# Point mutations in a nanobody directed at bacterial phosphoglycolate phosphatase

The target is bacterial phosphoglycolate phosphatase: MQKTWLFLDFDNTLMATEQFGVPTLIERFNELYSHLIKRKLTLVEFKQHFHGQARETLCENMSKYFNIHVDYAVLYDAREWRMMQYLQQLHEGVPMAPNLIETLTKLISHNTILSFVSNNPIQRALTAMRFATNAQGDRLASFFGTRFFEAGDAQKPKPDVYLRAMAQVAADPQKCFAVEDSITGVTAAIQAGITTFGFTGFADEPTQMKTKLLEKGCVEVFNDWKDFQGIYDVYKKA

The starting nanobody, numbered sequentially along its chain, is: DVQLQESGGGLVQAGGSLRLSCAASGSIDDFRLMGWWRQAPGKEREFVARINIRGIIYLADSVKGRFTISIDSAENTLALQMNRLKPEDTAVYYCFAYGGAQYWGQGTQVTVSS

Folding the sequences together gives this model.
């Protein structure tokens, strides 16, 4: 079996983590600003006006929308610690994508090298894995060995994190593949020259997201990891 | 490296048909994705049609029912059959291929007069 390299996004690709980031941000916003605007920002209002925006743009838009000054450094102060506190209080934990462990185990047994590639800090992902509802988080983390790559200053959609990951694992560029759930992530992987698949299993609007991911250049889009092996086998032989 | 060359563009009356062809210098079987994108004057390049290595076809909503994409392995070409053309289809059409790297053709002009 030929060696191949698969680079995996984490958030809403392997685990359903975006559902938890927004509540902690809203909680912090309300702690800081609810008395100034004389009401609380709700999840519904956030999704309608602010969802999907980069941190700086979000702060600017919130400032305009509420007619206040939302300071980036203050809003995002201790962000990772606040996320960790929220995750520790969850009774249900953080959902892992269905059929993920079985699929990744099979890929590894067929000579696929797995790497973790994220815009977010590695420690956030490790925390989410510890709180996985299926108790398989340590096993998931073990699949990557030392191959954890976070973007840092050069965030997706820039290809930098993928290019660095490929170089550090000494991957053959012709045998590199990626799975992403977002336009931002797909753009980064494709700019790095990586054959990219889209995952929509956690998408709010899966049909619409599938269309966008295909148009961005994903070779295929899937919504359940149980289907991935059959798809992957075709492309790794090509 | 791989070179893509489009042909078959031209001027056509609204409601007419054109068939674009894209010849590849390398084996067409080496590509994981092939397709057509277009760019109208003053607009960004937009997706038209694609076919992947499994033969799965996806078309932009604006061309569904009117355009057909196909691969001719014997001739080593990618084709776009365009029927019931509209003035809005006027653009430069680019052949695209992906197989570890991205390859674009030089483009062929399609002009649909009313």
């Amino acid at each position: 079996m030929q060696k191949t390299w698969l680079f995996l996004d984490f958030d809403n690709t392997l685990m359903a983590t975006e559902q938890f980031g927004v509540p902690t941000l809203i909680e912090r916003f309300n702690e800081l600003y609810s008395h100034l605007i004389k009401r609380k920002l709700t999840l519904v209002e956030f999704k309608q006006h602010f969802h999907g925006q980069a941190r700086e743009t979000l702060c600017e838009n919130m400032s305009k929308y509420f007619n206040i000054h939302v300071d980036y450094a203050v809003l995002y102060d201790a962000r990772e610690w606040r996320m960790m506190q929220y995750l520790q209080q969850l009774h249900e934990g953080v959902p892992m994508a269905p059929n993920l462990i079985e699929t990744l185990t099979k890929l590894i047994s067929h000579n696929t090298i797995l790497s973790f590639v994220s815009n977010n800090p590695i420690q956030r992902a490790l925390t989410a894995m510890r709180f996985a509802t299926n108790a398989q988080g340590d096993r998931l983390a073990s699949f990557f060995g030392t191959r954890f790559f976070e973007a840092g200053d050069a965030q997706k959609p820039k290809p930098d994190v993928y290019l660095r990951a490929m170089a550090q694992v000494a991957a053959d560029p012709q045998k590199c593949f990626a799975v992403e759930d977002s336009i931002t992530g797909v753009t980064a992987a494709i700019q790095a020259g990586i054959t990219t698949f889209g995952f929509t299993g956690f998408a709010d609007e899966p049909t619409q997201m599938k269309t966008k991911l295909l148009e961005k250049g994903c070779v295929e889009v899937f919504n359940d990891w149980k289907d991935f092996q059959g798809i992957y086998d075709v492309y790794k032989k090509a | 490296d791989v070179q893509l060359q489009e042909s078959g563009g031209g001027l056509v009356q609204a409601g007419g048909s054109l068939r674009l062809s894209c010849a590849a210098s390398g084996s067409i079987d080496d590509f994981r994705l092939m397709g057509w994108w277009r760019q109208a004057p003053g607009k960004e390049r937009e997706f038209v049609a694609r076919i992947n290595i499994r033969g799965i076809i996806y078309l932009a909503d604006s061309v569904k029912g009117r355009f057909t994409i196909s691969i001719d392995s014997a001739e080593n070409t990618l084709a776009l059959q365009m029927n019931r053309l509209k003035p809005e289809d006027t653009a430069v059409y680019y052949c695209f291929a992906y197989g570890g790297a991205q390859y674009w053709g030089q483009g062929t002009q399609v002009t649909v007069s009313s």

All structures and effects described here are computational predictions, not experimental measurements.

## Tyr58→Phe

Tyr58, in the nanobody's CDR2, rests against the target's helical residues Thr211 and Leu214. Replacing it with phenylalanine is predicted to improve binding, and this variant becomes the parent sequence. Phe58 touches the same residues, which suggests that the ring supplies the useful packing and the hydroxyl is dispensable.

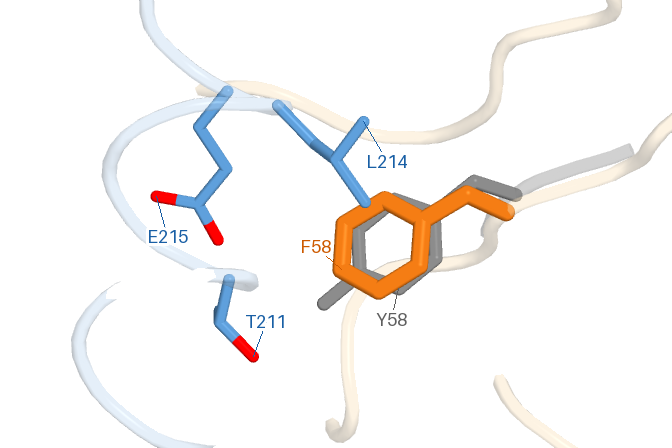
Tyr58→Phe beside target Thr211, Leu214 and Glu215, with the old side chain in gray, the new one in orange and target residues in blue. Throughout, dashed lines are the polar contacts of just the one model drawn; only those that persist from model to model count as bonds in the text.

## Arg32→Ser

Arg32 of CDR1 hydrogen-bonds to the target's Thr195 and to the backbone of Gln174 and Ala238, while lying against Phe177, Thr195 and Tyr235. With serine in its place, computed binding goes down sharply. No reliable binding arrangement emerges, probably because serine is too short to span these partners. The parent sequence keeps arginine.

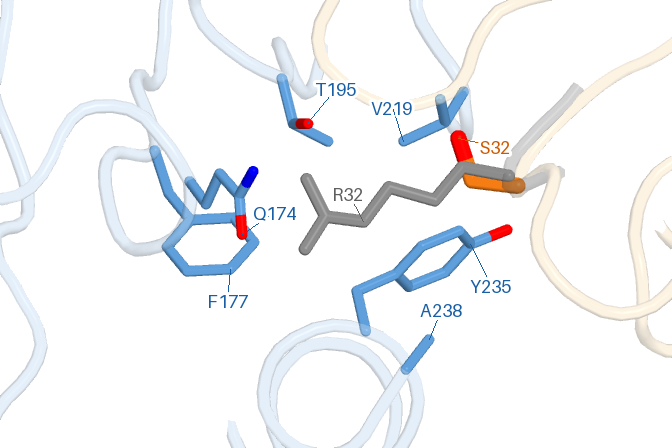
Arg32→Ser, overlaid on the parent's pose, near target Gln174, Phe177, Thr195 and Tyr235.

## Asn52→Leu

In CDR2, Asn52 forms hydrogen bonds with target Glu220, Tyr235 and the backbone of Val219. Mutation to leucine is expected to reduce affinity greatly and is discarded. The variant cannot be placed on the target with confidence. Leucine is similar in size but lacks the amide, so the loss of hydrogen bonding is a likely cause.

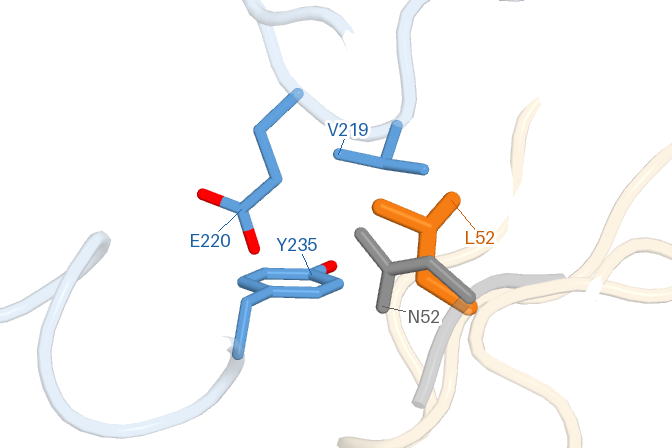
Asn52→Leu, overlaid on the parent's pose, with target Val219, Glu220 and Tyr235.

## Arg32→Val

Valine replaces the nanobody's Arg32, which reaches across target Phe177, Thr195 and Tyr235 to nearby backbone groups. The mutation is predicted to impair binding and is not retained. The penalty is smaller than with serine, perhaps because valine preserves some nonpolar packing, but the modelled complex is too uncertain to confirm this.

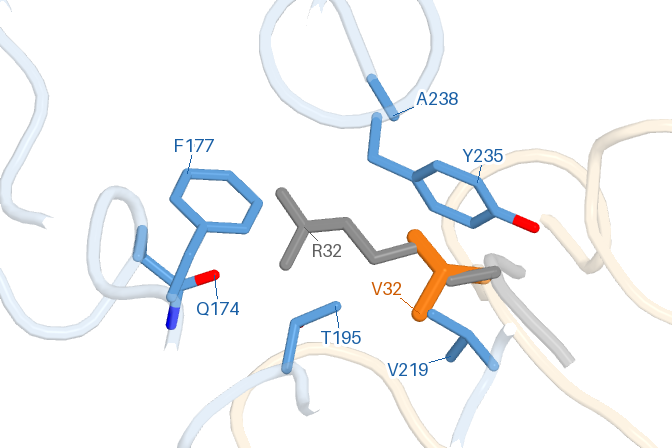
Arg32→Val among target Gln174, Phe177, Thr195 and Tyr235.

## Asn52→Asp

Aspartate keeps the shape of the nanobody's Asn52, the hydrogen-bond partner of target Val219, Glu220 and Tyr235, but carries a negative charge. By the model, this variant is far less likely to bind, so asparagine stays. Its contacts are unresolved. Like leucine, aspartate lacks a side-chain hydrogen-bond donor, and it may also repel Glu220.

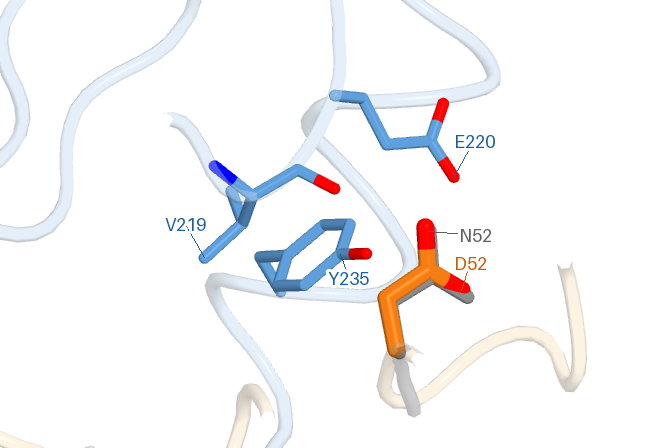
Asn52→Asp, superimposed on the parent's pose, beside target Val219, Glu220 and Tyr235.

## Arg54→Asn

Arg54 of CDR2 makes a salt bridge with target Glu220 and also leans on Val234 and Tyr235. Substituting asparagine is predicted to destabilize the complex severely, leaving the parent sequence unchanged. No dependable geometry is found. A short, neutral side chain presumably gives up both the charge pairing and the reach needed for packing.

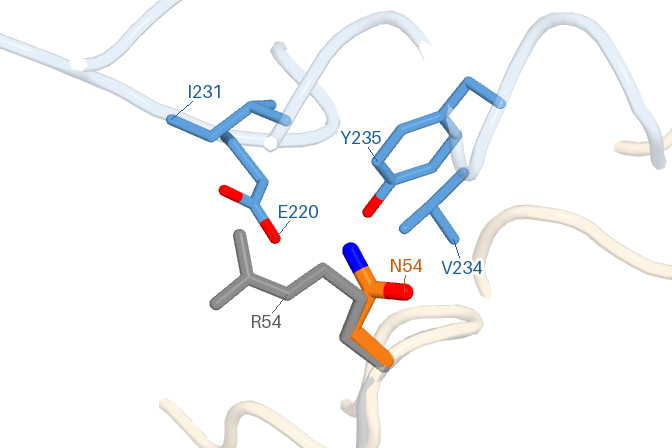
Arg54→Asn, overlaid on the parent's pose, with target Glu220, Ile231, Val234 and Tyr235.

## Arg54→Tyr

Here tyrosine takes the place of the nanobody's Arg54, alongside target Glu220, Val234 and Tyr235. Computed binding falls steeply, and the mutation is dropped. Although the new contacts cannot be assigned, the result suggests that aromatic bulk is no substitute for a flexible, positively charged side chain next to Glu220.

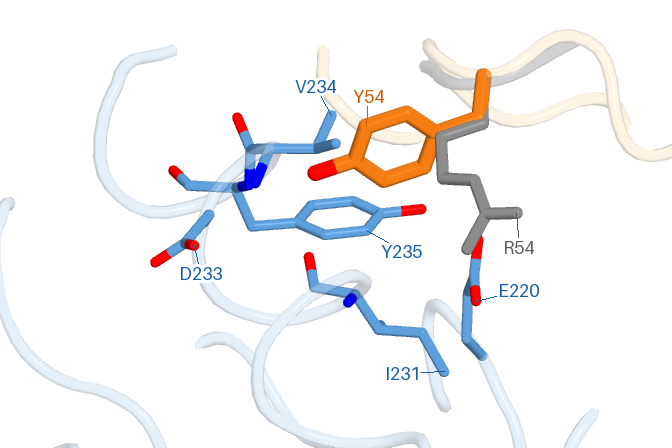
Arg54→Tyr, superimposed on the parent's pose, near target Glu220, Asp233, Val234 and Tyr235.

## Ile53→Pro

Ile53, which sits against target Tyr235 from within CDR2, is changed to proline. A large loss of affinity is expected, and isoleucine is kept. The model yields no trustworthy complex. Proline restricts the backbone and removes its amide hydrogen, so it may distort the loop that positions the nanobody's Asn52 and Arg54.

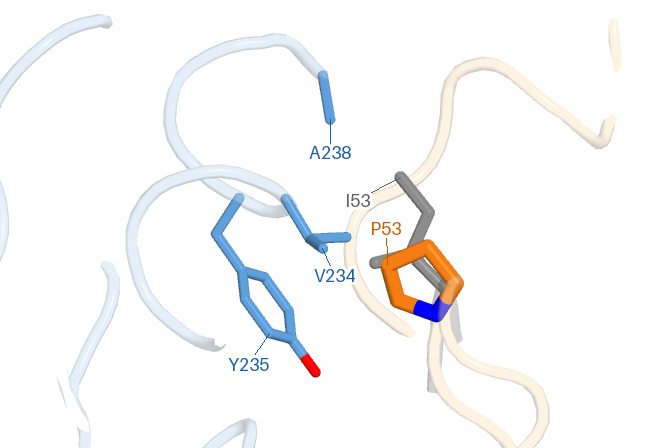
Ile53→Pro beside target Val234, Tyr235 and Ala238.

## Arg32→Glu

Glutamate reverses the charge of the nanobody's Arg32, which hydrogen-bonds to target Gln174, Thr195 and Ala238. This is predicted to impair binding greatly and is not carried forward. The variant's placement is uncertain. Despite its fairly long side chain, glutamate cannot donate hydrogen bonds to backbone carbonyls, a plausible reason for the loss.

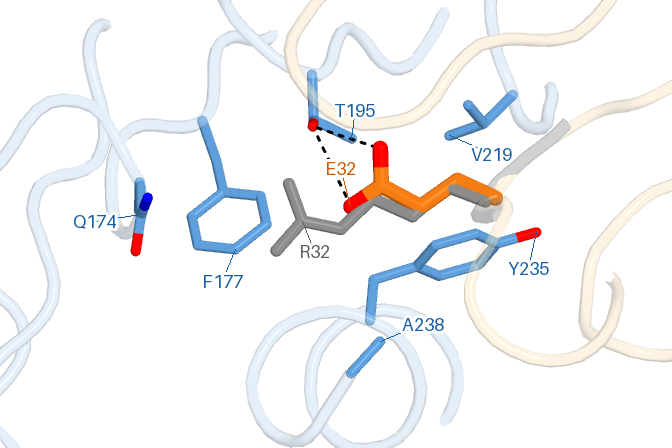
Arg32→Glu with target Gln174, Phe177, Thr195, Tyr235 and Ala238.

## Gln102→Glu

Gln102 of CDR3 only grazes target Ile190. Its mutation to glutamate is expected to enhance affinity and joins Phe58 in the parent sequence.

Glu102 itself makes no persistent contact. Elsewhere, nanobody Arg32 gains a hydrogen bond to the backbone of target Tyr235, while Asn52 and Ile53 gain packing against target Tyr235 and Val234, respectively. Framework Phe47 loses contact with target Glu215, and nanobody Tyr98 loses a hydrogen bond to the backbone of target Gly193. These mixed shifts do not clearly explain the gain.

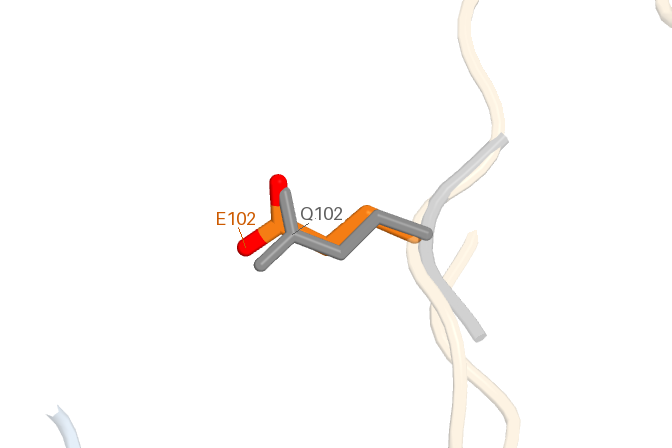
Gln102→Glu, with the previous binder overlaid on the new pose and no target residue near enough to draw.

## Tyr98→Gln

Tyr98 of CDR3 lies against target Thr195 and hydrogen-bonds to its side chain and backbone. Glutamine at this position is predicted to stabilize the complex and is added to the parent sequence.

Gln98 bonds instead to the backbone of target Gly217. Nanobody Leu33, Phe47 and Arg50 gain packing against target Gly217, Glu215 and Leu214, respectively. The recently gained contacts of Arg32 and Asn52 with target Tyr235 disappear, as does one between Arg54 and target Ile231. The slimmer side chain may let the nanobody settle closer to the target segment from Leu214 to Gly217.

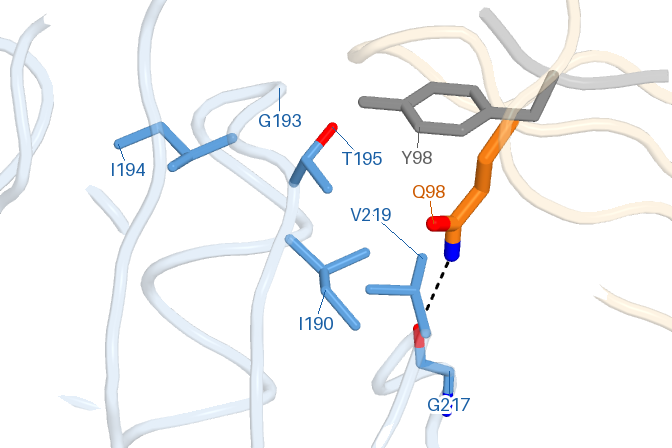
Tyr98→Gln near target Gly193, Ile194, Thr195 and Gly217.

## Met34→Val

Met34 of CDR1 has no lasting contact with the target. When it becomes valine, computed binding is essentially unchanged, and the parent sequence retains methionine. Val34 also stays clear of the target, which probably accounts for the neutral result. The Asn52 hydrogen bond to target Glu220 and the Ile53 contact with target Val234 are lost without evident cost.

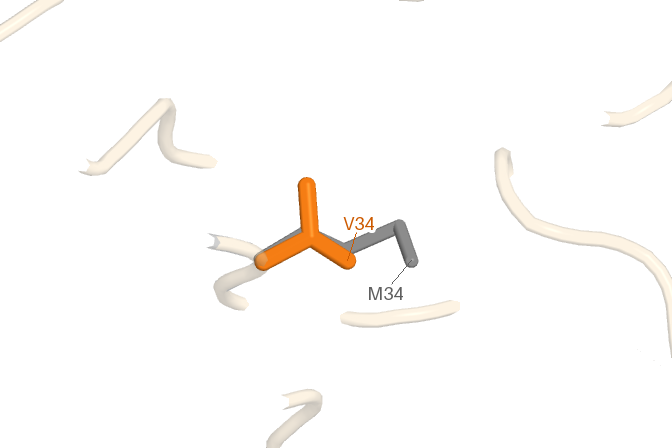
Met34→Val, with no target residue close enough to be shown.

## Arg54→Lys

Lysine conserves the charge of the nanobody's Arg54, which now pairs with target Glu220 and touches Val234. The model makes this variant less likely to bind, so arginine remains. Lys54 keeps the salt bridge and packing, which may be why it costs less than asparagine or tyrosine. Nanobody Asn52 loses its bond to Glu220, but that loss is tolerated with Met34→Val. Arginine's broader guanidinium group may simply suit the site better.

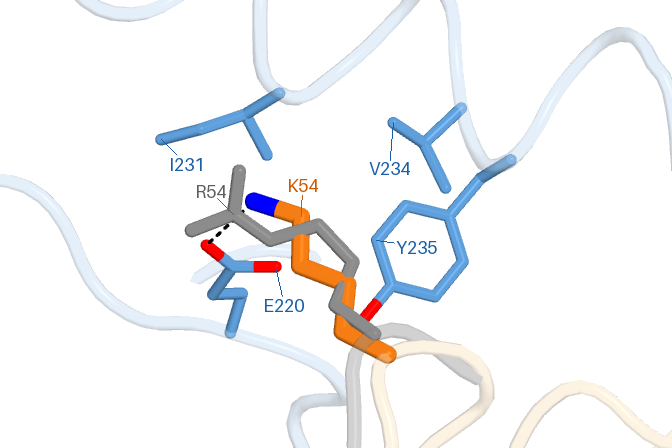
Arg54→Lys beside target Glu220, Ile231, Val234 and Tyr235.

## Ile53→Thr

The nanobody's Ile53, in contact with target Val234 and Tyr235, is exchanged for threonine. The mutation is expected to reduce affinity and is set aside. Thr53 touches both residues, while Asn52 gains packing against target Tyr235 and Phe58 loses it with target Glu215. A smaller, more polar side chain probably complements this hydrophobic patch less well.

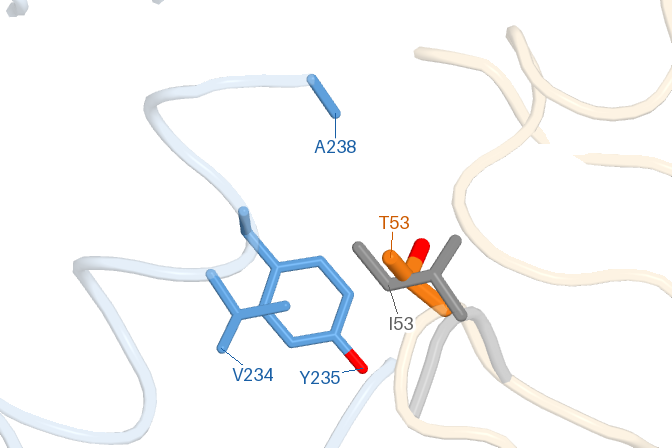
Ile53→Thr with target Val234, Tyr235 and Ala238.

## Arg32→Gly

Glycine removes the side chain through which nanobody Arg32 engages target Gln174, Phe177, Thr195, Tyr235 and Ala238. Computed binding drops markedly, and the parent sequence stands. The nanobody adopts a different pose, in which Gly32 merely brushes target Ile190. This suggests that arginine helps fix the binder's orientation.

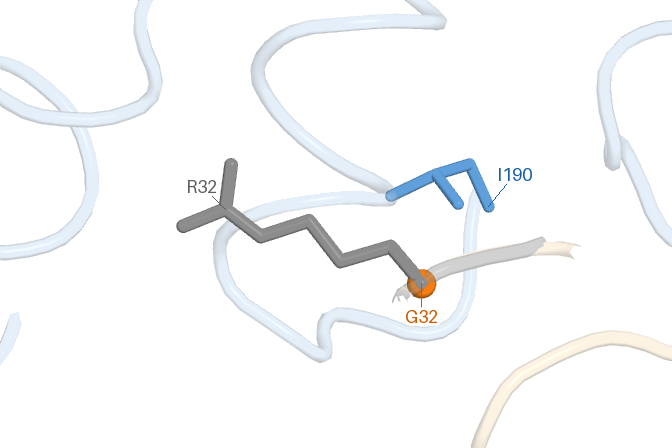
Arg32→Gly near target Ile190, with the previous binder overlaid on the new pose.

## The resulting design and the target's preferences

The best design combines Tyr58→Phe, Tyr98→Gln and Gln102→Glu. It is predicted to bind far better than the starting nanobody, and its interface is modelled with confidence.

Its sequence is: DVQLQESGGGLVQAGGSLRLSCAASGSIDDFRLMGWWRQAPGKEREFVARINIRGIIFLADSVKGRFTISIDSAENTLALQMNRLKPEDTAVYYCFAQGGAEYWGQGTQVTVSS

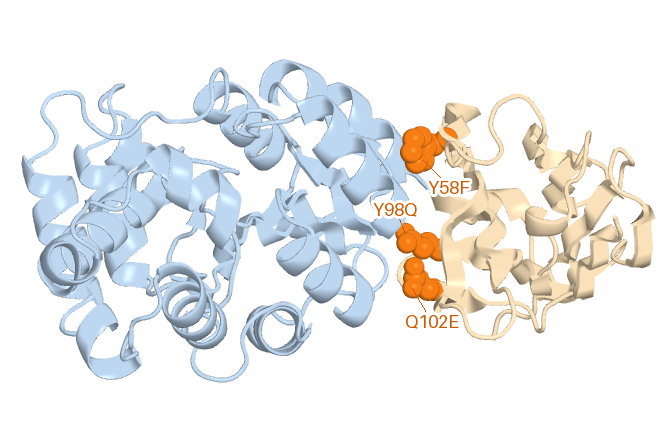
The final complex, with the target in pale blue, the binder in pale orange and the mutated side chains as orange spheres.

The predictions favor an interface carried by the binder's Arg32 and CDR2. Position 32 appears to need arginine's length and hydrogen-bond donors to cross target Phe177, Thr195 and Tyr235 and reach the backbone. In CDR2, they favor a neutral amide at 52, hydrophobic isoleucine at 53 against target Val234 and Tyr235, and arginine at 54 opposite target Glu220. Binder Arg50 bonds to the backbone of target Leu214, Cys218 and Val219, although no variant tests its importance.

The predicted gains arise around this core: phenylalanine at 58 against the target helix, glutamine at 98 beside target Gly217 and, for unclear reasons, glutamate at 102, which touches target Ile190 in the final model. The predictions argue against shortening Arg32 or reversing its charge, removing the donor at 52, placing proline or threonine at 53, and replacing Arg54, even with lysine.